The target is a GIY-YIG domain-containing protein from Rhodospirillales.

Target sequence: MDLTLNWRGPIGAGNFPIKTDLIEELNESGIYLRVKTYKNERNVVYIGQSRKLLSRFEQHIRNLLSFKQMLRDTRGHVVAQKELQHPFLFLNNLPKLASFALAEAERVKFYFALSRDGFDEEYLFLIESVLKSRAEEIRQEDVENIQNISSGEFDHDIQIFNDYSRVNKEGQKLIINIIGKKQIVITAQQDYE

Starting binder: MERELEEFAKDFEEKFRKFIKEVKNGSDEEKVKAFQKFKYSFVSDSESMILAAAFFRKLAKKQ

Computed backbone of the complex, before any changes:
């Protein structure tokens, strides 16, 4: 079985709410990369999936502005952890924390692959899990939500292909550094006793 | 936008004062709950996201 990730983007990057001519397509299912770029080309990445991509993208931005996420400086180092956990430190440092939160929200850009463009949405969790595992193997970018994944049980092989033709050169290089150039092969498992 | 931003800032200050009162006299559990409630109360939709961003730009300029 062949699944194709037709990558698109970036969107976001300081636009609140997100403005794109793909608004209706983004009310649908897909896989995405939330990318924050820091000085010296350091990237911090979140790999996700949603049945309503636009709603999920805006939720990520709202979470950054509401201090539900770690704050980072211009080099991507986590900062101000005590201030976010202690109410009086939070309040005494609010102008500085607001500056960090705003900067985080303005850094966020999304690359995405729509389910309708190459795979059935029943594969959303599988694809997300496999991309996270691939990112852990490659380790060229910092991925915040890496997990070890148990293989699914299938009675057939699965191949996941990446198509970068709709993404500019900068985006292609970034996504390849996260999930690689090559297709991902998942071999069917058989358990004989 | 400026009127809506002033209303947002006034609402933020009011919620902040309520949070301070709850923190001053609360149990440890009540303090954590109040802090979460305060943080979650300002950015729930696209309009409040725009207003929060504008408010934060003003706060950051006062540094």
């Amino acid at each position: 079985m062949d699944l194709t990730l037709n990558w698109r983007g970036p969107i976001g990057a300081g636009n609140f709410p997100i403005k794109t001519d793909l608004i209706e397509e983004l009310n649908e299912s897909g896989i995405y990369l939330r990318v924050k770029t820091y000085k010296n080309e350091r990237n911090v990445v979140y790999i996700g999936q949603s049945r309503k991509l636009l709603s999920r993208f805006e939720q990520h931005i709202r979470n950054l502005l509401s201090f539900k996420q770690m704050l980072r400086d211009t080099r991507g180092h986590v900062v101000a952890q005590k201030e976010l956990q202690h109410p009086f430190l939070f309040l005494n440092n609010l102008p500085k924390l607001a500056s960090f939160a705003l900067a985080e929200a303005e850094r966020v850009k999304f690359y995405f692959a729509l389910s309708r463009d190459g795979f059935d949405e029943e594969y959303l969790f599988l694809i997300e899990s496999v991309l996270k595992s691939r990112a852990e193997e490659i380790r060229q970018e910092d991925v915040e939500n890496i997990q070890n994944i148990s293989s699914g049980e299938f009675d057939h092989d699965i191949q996941i292909f990446n198509d970068y033709s709709r993404v500019n050169k900068e985006g292609q290089k970034l996504i390849i550094n996260i999930i690689g150039k090559k297709q991902i092969v998942i071999t069917a498992q058989q358990d004989y006793e | 936008m400026e009127r809506e931003l002033e209303e947002f800032a006034k609402d933020f200050e009011e919620k902040f004062r309520k949070f301070i009162k709850e923190v001053k006299n609360g149990s440890d559990e009540e303090k954590v709950k109040a802090f979460q409630k305060f943080k979650y109360s300002f950015v729930s939709d696209s309009e409040s996201m725009i207003l929060a961003a504008a408010f934060f730009r003003k706060l950051a300029k006062k540094q």

All structures and changes in binding described here are a computer model's predictions, not measurements.

Problem: The binder's Val32, in helix 2, has no steady contact with the target. What does p.Val32Lys do?

Solution: Predicted affinity stays about the same. Lysine finds no lasting partner either, which probably explains the indifference. The starting design stays.

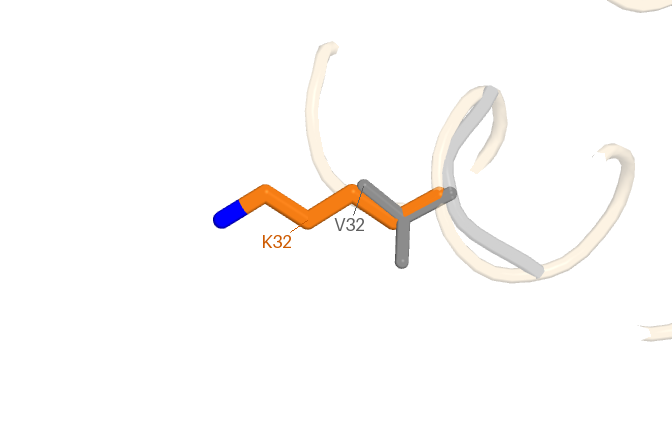
Close-up of p.Val32Lys, with the old side chain gray and the new one orange; target residues, blue in close-ups, are too distant to appear. Each close-up shows one of several predicted models, with close polar atoms joined by dashes; the text counts only contacts that most of the models share.

Problem: Asp45, in a binder loop, only grazes the target's Arg62. How does p.Asp45Leu fare?

Solution: Predicted affinity falls sharply, and the candidate is dropped. It cannot be placed on the target with confidence, so its contacts are unknown. A greasy side chain may be a poor substitute for a polar one beside arginine.

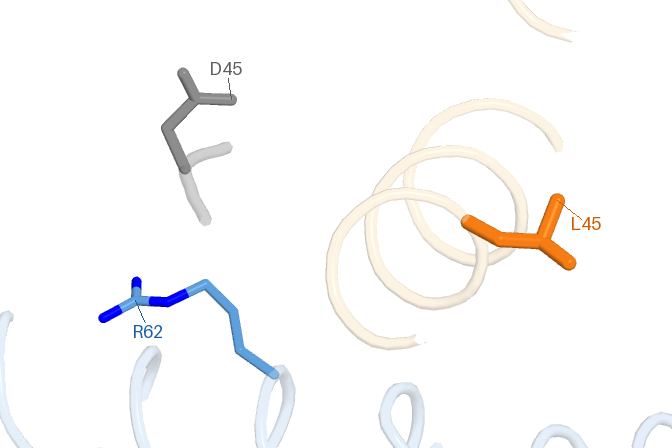
The p.Asp45Leu candidate laid onto the earlier design's pose, beside target Arg62.

Problem: Phe56, in the binder's helix 3, rests against target Leu65, Phe67 and Ala98. What happens with p.Phe56Thr?

Solution: This mutation is predicted to weaken binding greatly, so Phe56 stays. No reliable bound arrangement emerges, but small, polar threonine probably cannot cover the hydrophobic patch as the ring does.

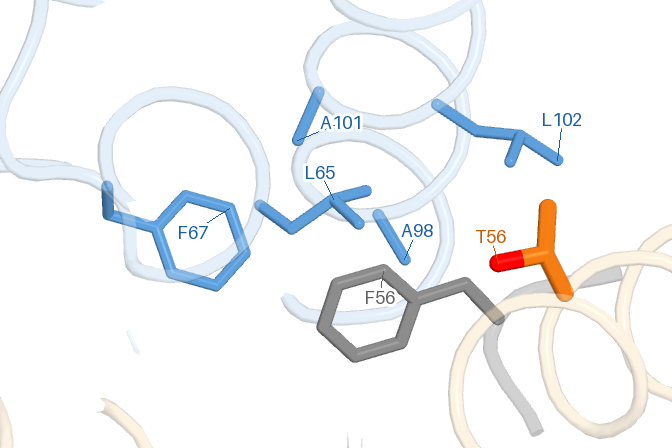
The p.Phe56Thr candidate laid onto the earlier pose, with target Leu65, Phe67 and Ala98.

Problem: Back at the binder's Asp45, on the fringe of target Arg62, what does p.Asp45Asn do?

Solution: Predicted affinity hardly moves, and aspartate stays. Asparagine brushes Arg62 just as lightly. Since it is tolerated and leucine is not, polarity or shape seems to matter more here than negative charge.

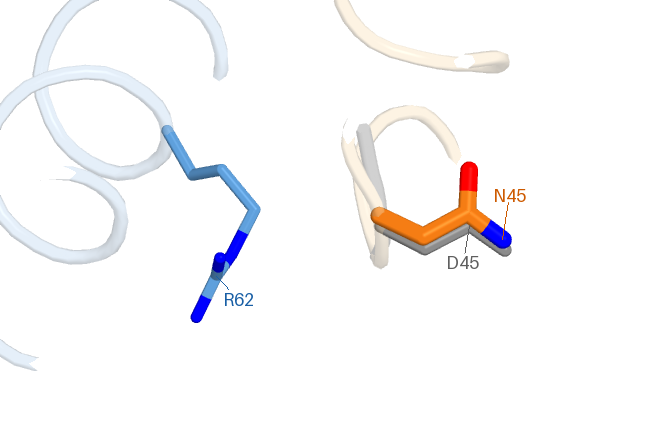
The p.Asp45Asn mutation beside target Arg62.

Problem: The binder's Ser46, in helix 3, touches target Pro17 and hydrogen-bonds to target Glu58. What comes of p.Ser46Thr?

Solution: It is predicted to strengthen binding, making this the best design so far. Threonine still meets Pro17, though the hydrogen bond is absent in this structure. Its extra methyl group may fit the proline ring more snugly.

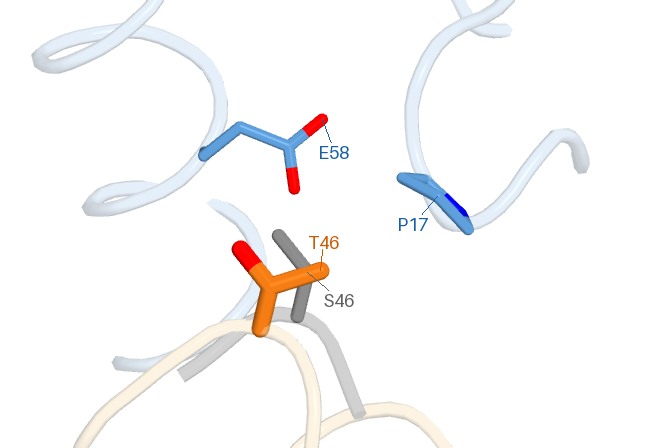
The p.Ser46Thr mutation with target Pro17 and Glu58.

Problem: Lys39, in the binder's helix 2, lies against target Phe90 and hydrogen-bonds to the backbone of target Leu84. What does adding p.Lys39Ile do?

Solution: Predicted affinity rises steeply, and Ile39 is carried forward with Thr46. Isoleucine contacts target Ser66, Phe67 and Phe90, and its hydrocarbon probably suits those aromatic rings better than a charged side chain.

The wider interface shifts too. Binder Asp28 gains a hydrogen bond to target His86, and binder Asp28 and Lys31 settle against target Pro87. Binder Phe12, Phe19 and Phe35 lose touch with target Leu94, Pro87 and Gln85, respectively.

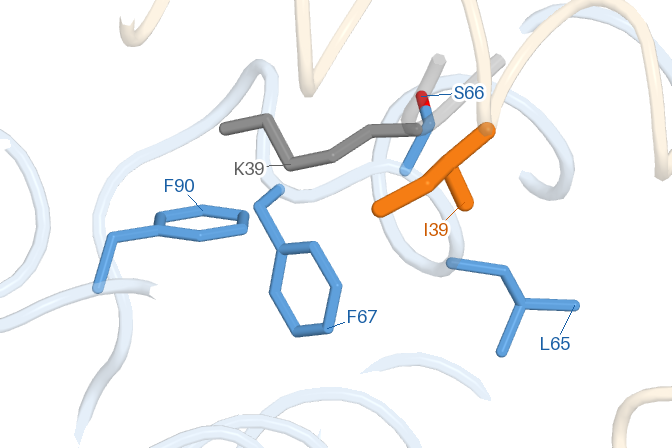
The p.Lys39Ile mutation, with the old binder laid onto the new pose, near target Ser66, Phe67 and Phe90.

Problem: The binder's Met49, in helix 3, now sits against target Glu58, Ile61 and Arg62. How does p.Met49Trp compare?

Solution: The candidate is predicted to diminish binding severely and is set aside. Tryptophan reaches target Phe16, Pro17, Ile61, Arg62 and Leu65, but binder Phe35, Gln36 and Ile39 lose their respective contacts with target Pro87, Lys68 and Phe67. The rigid double ring may make room for itself by displacing helix 2.

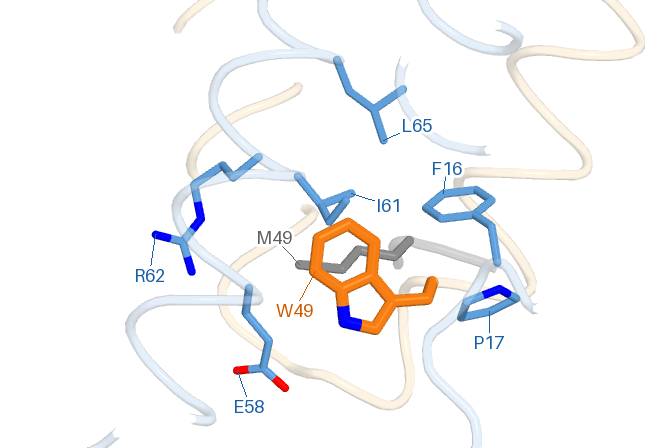
The p.Met49Trp mutation among target Phe16, Pro17, Glu58, Ile61, Arg62 and Leu65.

Problem: The binder's loop residue Val43 touches target Arg62 and makes a backbone hydrogen bond to it, while Ala53 in helix 3 touches target Phe16. What follows from p.Val43Met + p.Ala53Met?

Solution: Together they are predicted to boost binding, and both join the best design so far. Met43 keeps the Arg62 interactions and adds target Leu65 and Ser66. Met53 spans target Phe16, Leu65 and Leu102, while binder Gln63 loses target Lys96. The long, flexible methionines plausibly cover more hydrophobic surface, though neither can be credited alone.

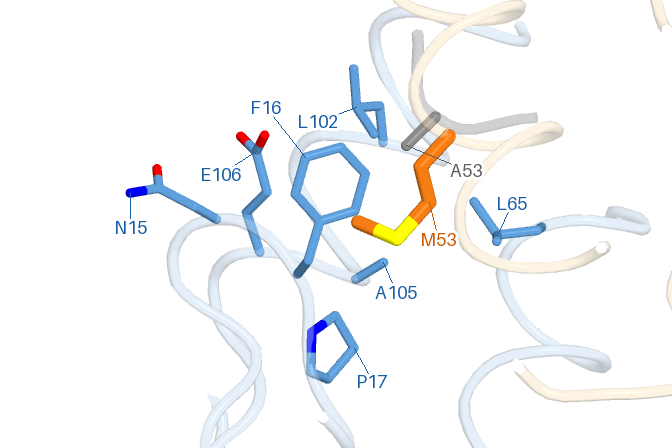
The p.Ala53Met mutation with target Phe16, Leu65 and Leu102.

Problem: The binder's Glu29, in helix 2, skims target Gln85, and its Ala60, in helix 3, rests on target Ser99. What about p.Glu29Leu + p.Ala60Ile?

Solution: Predicted affinity is essentially unchanged, and neither is kept. Leu29 only skims target Leu84 and Gln85, Ile60 still rests on Ser99, and binder Leu59 loses target Leu94. The added hydrophobic bulk apparently finds little to bury itself against.

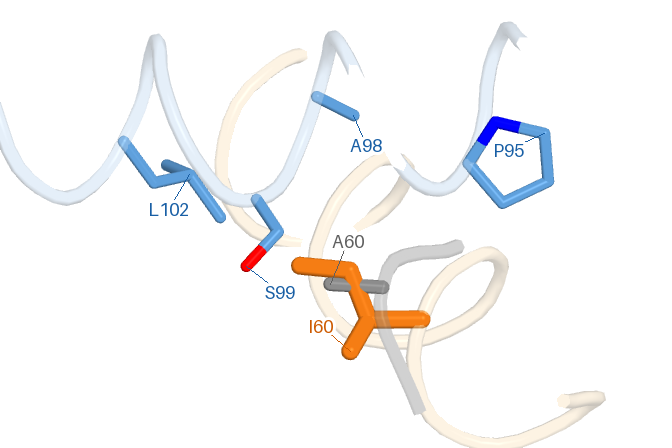
The p.Ala60Ile mutation near target Pro95, Ala98, Ser99 and Leu102.

Problem: Lys37, in the binder's helix 2, makes glancing contact with target Lys68. What does reversing its charge with p.Lys37Asp do?

Solution: Binding is predicted to hold steady, so Lys37 remains. Aspartate forms a salt bridge with Lys68, but binder Lys33 now sits close to that same positive charge. Attraction and repulsion may cancel.

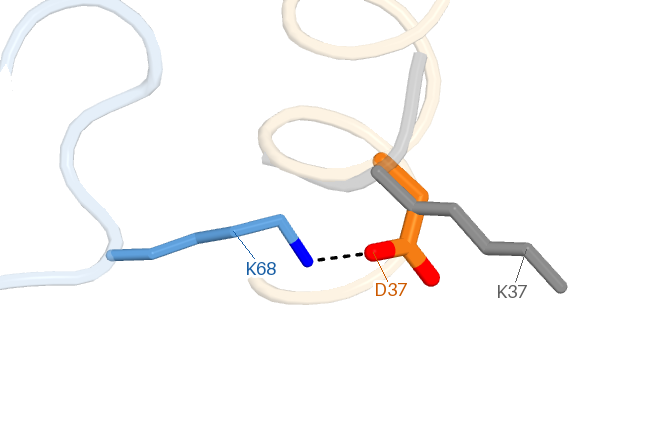
The p.Lys37Asp mutation beside target Lys68.

Problem: The binder's Ile39 contacts target Ser66, Phe67 and Phe90. How does p.Ile39Val, one carbon smaller, fare?

Solution: Predicted affinity falls a long way, and isoleucine stays. Valine keeps Ser66 and Phe67 but misses Phe90, and binder Leu59 loses target Pro95. Taken with the lysine result, this suggests that the position needs both hydrophobic character and enough reach to bridge the two rings.

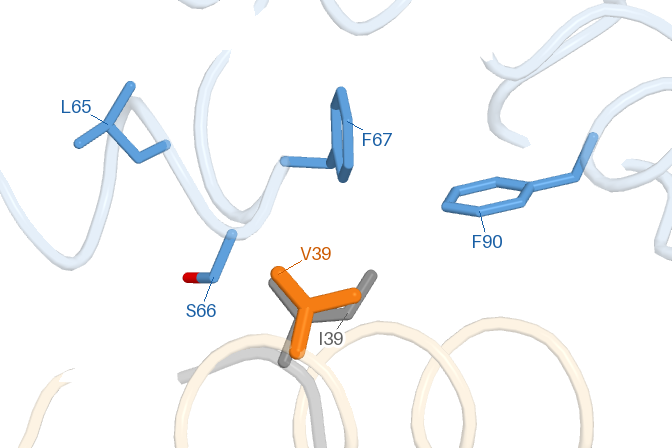
The p.Ile39Val mutation with target Ser66, Phe67 and Phe90.

Problem: The binder's Met49 still lies against target Glu58, Ile61 and Arg62. What does p.Met49Ile change?

Solution: There is little change in predicted affinity, and methionine is retained. Isoleucine trades Ile61 for target Pro17. Meanwhile binder Phe56 gains target Ala101, and binder Met43 loses target Ser66. The site seems to accept different medium-sized hydrophobic residues, though not tryptophan's bulk.

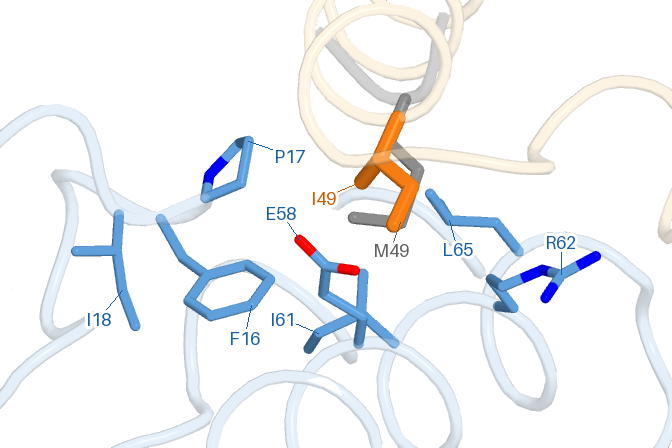
The p.Met49Ile mutation among target Pro17, Glu58, Ile61 and Arg62.

Problem: Ser44, in the binder's loop, just brushes target Arg62. What is the effect of p.Ser44Pro?

Solution: The candidate is about level in predicted affinity and is not adopted. Proline makes the same faint contact, and the loop apparently accommodates its stiffer backbone.

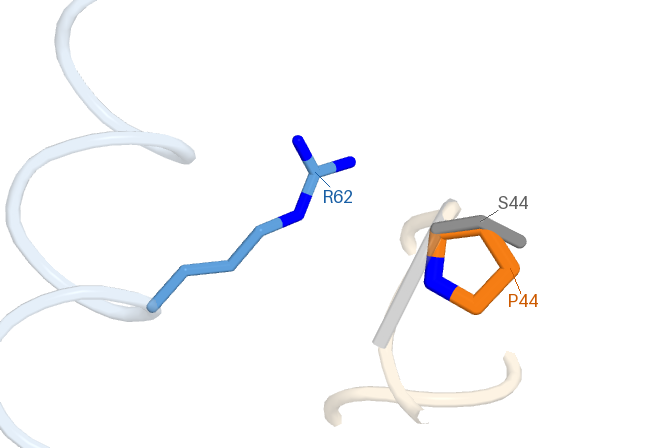
The p.Ser44Pro mutation beside target Arg62.

Problem: The binder's own Phe16, in helix 1, leans on target Leu91. What happens when p.Phe16Tyr adds a hydroxyl?

Solution: The mutation is predicted to weaken binding, so phenylalanine stays. Tyrosine still meets Leu91, and the contacts do not explain the loss. Its hydroxyl may sit uneasily in nonpolar surroundings.

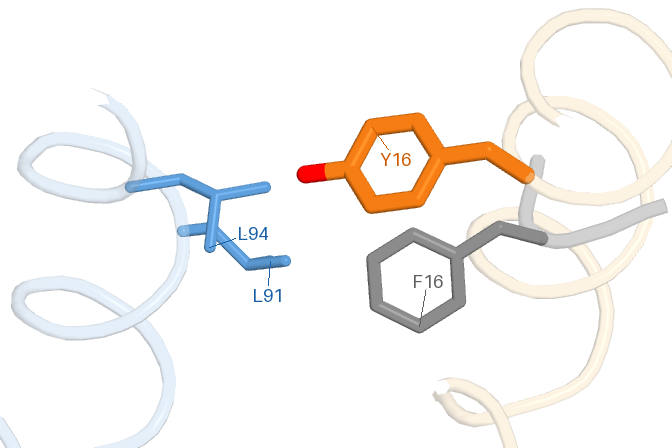
The binder's p.Phe16Tyr mutation with target Leu91 and Leu94.

Problem: The binder's Met53 spans target Phe16, Leu65 and Leu102. How does p.Met53Trp compare?

Solution: Predicted affinity barely shifts, leaving Met53 in place. Tryptophan keeps those partners and adds target Ile61, Ala105 and Glu106. There appears to be room for a large ring here, but touching more of the target brings no evident gain.

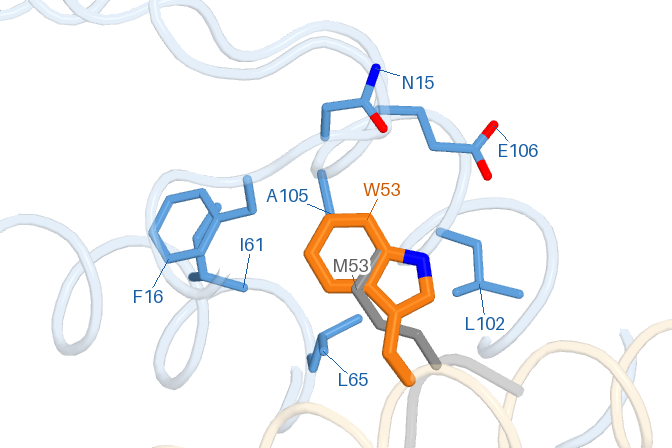
The p.Met53Trp mutation among target Phe16, Ile61, Leu65, Leu102, Ala105 and Glu106.

Problem: The binder's Asp28, in helix 2, hydrogen-bonds to target His86 and touches target Pro87, while binder Ala60 rests on target Ser99. What does p.Asp28Leu + p.Ala60Ile do?

Solution: The pair is predicted to diminish binding greatly and is discarded. Leu28 cannot make the hydrogen bond and only grazes target Gln85 and His86. Ile60 touches target Ala98 and Ser99, and binder Val32 loses target Leu84. Because p.Ala60Ile was tolerated in another pairing, losing Asp28 is the likelier cause, although neither mutation is tested alone.

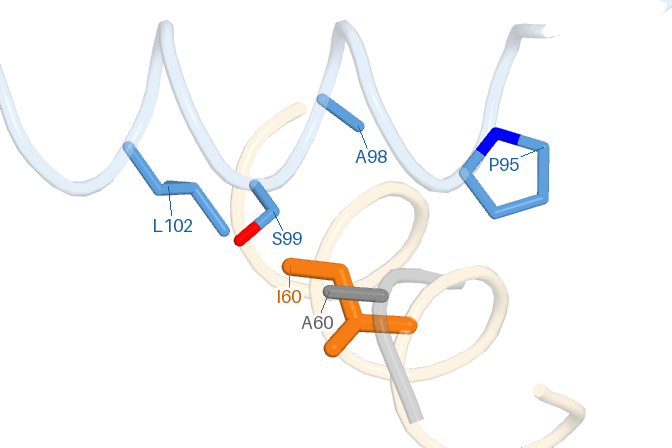
The p.Ala60Ile mutation in this pairing, near target Pro95, Ala98, Ser99 and Leu102.

The best design overall carries p.Lys39Ile + p.Val43Met + p.Ser46Thr + p.Ala53Met. Its predicted affinity is far above that of the start, and its interface is modelled with confidence.

Final binder: MERELEEFAKDFEEKFRKFIKEVKNGSDEEKVKAFQKFIYSFMSDTESMILAMAFFRKLAKKQ

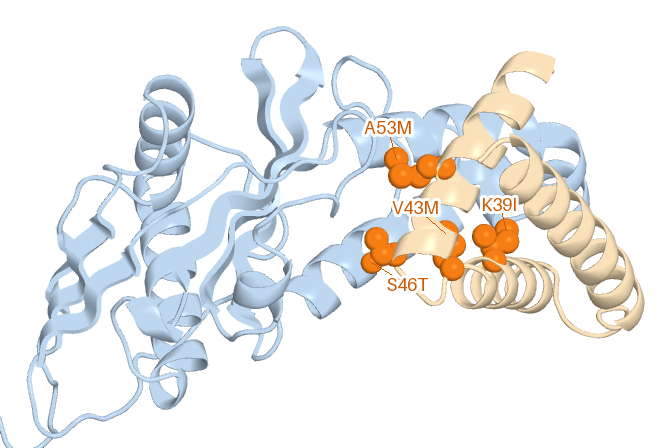
The whole final complex, with the target pale blue, the binder pale orange and the side chains that differ from the start as orange spheres.

The predictions favor a binder that covers this target's hydrophobic surface with side chains of well-matched size. The clearest cases are Ile39, bridging target Phe67 and Phe90, and Phe56, against target Leu65, Phe67 and Ala98. Methionines at binder positions 43 and 53, favored as a pair, converge on target Leu65. Position 49 suits methionine or isoleucine, and binder position 16 prefers phenylalanine to tyrosine beside target Leu91. In the final structure, binder Val32 and Phe35 also cover target Pro87 and Phe90.

Around that core, the predictions favor keeping polar residues: Asp28 by target His86, aspartate or asparagine at position 45, and Thr46, which does hydrogen-bond to target Glu58 in the final structure. The backbones of binder Tyr40 and Met43 hydrogen-bond to target Arg62. Binder Gln36 hydrogen-bonds to the backbone of target Phe67, and binder Arg57 forms a salt bridge with target Glu106, though no candidate tests those two.

The changes to avoid in the binder are lysine or a shorter side chain at 39, a small polar residue at 56, tryptophan at 49, and leucine at 45 or, probably, 28. An added salt bridge or a wider spread of contacts is not in itself enough to raise predicted affinity.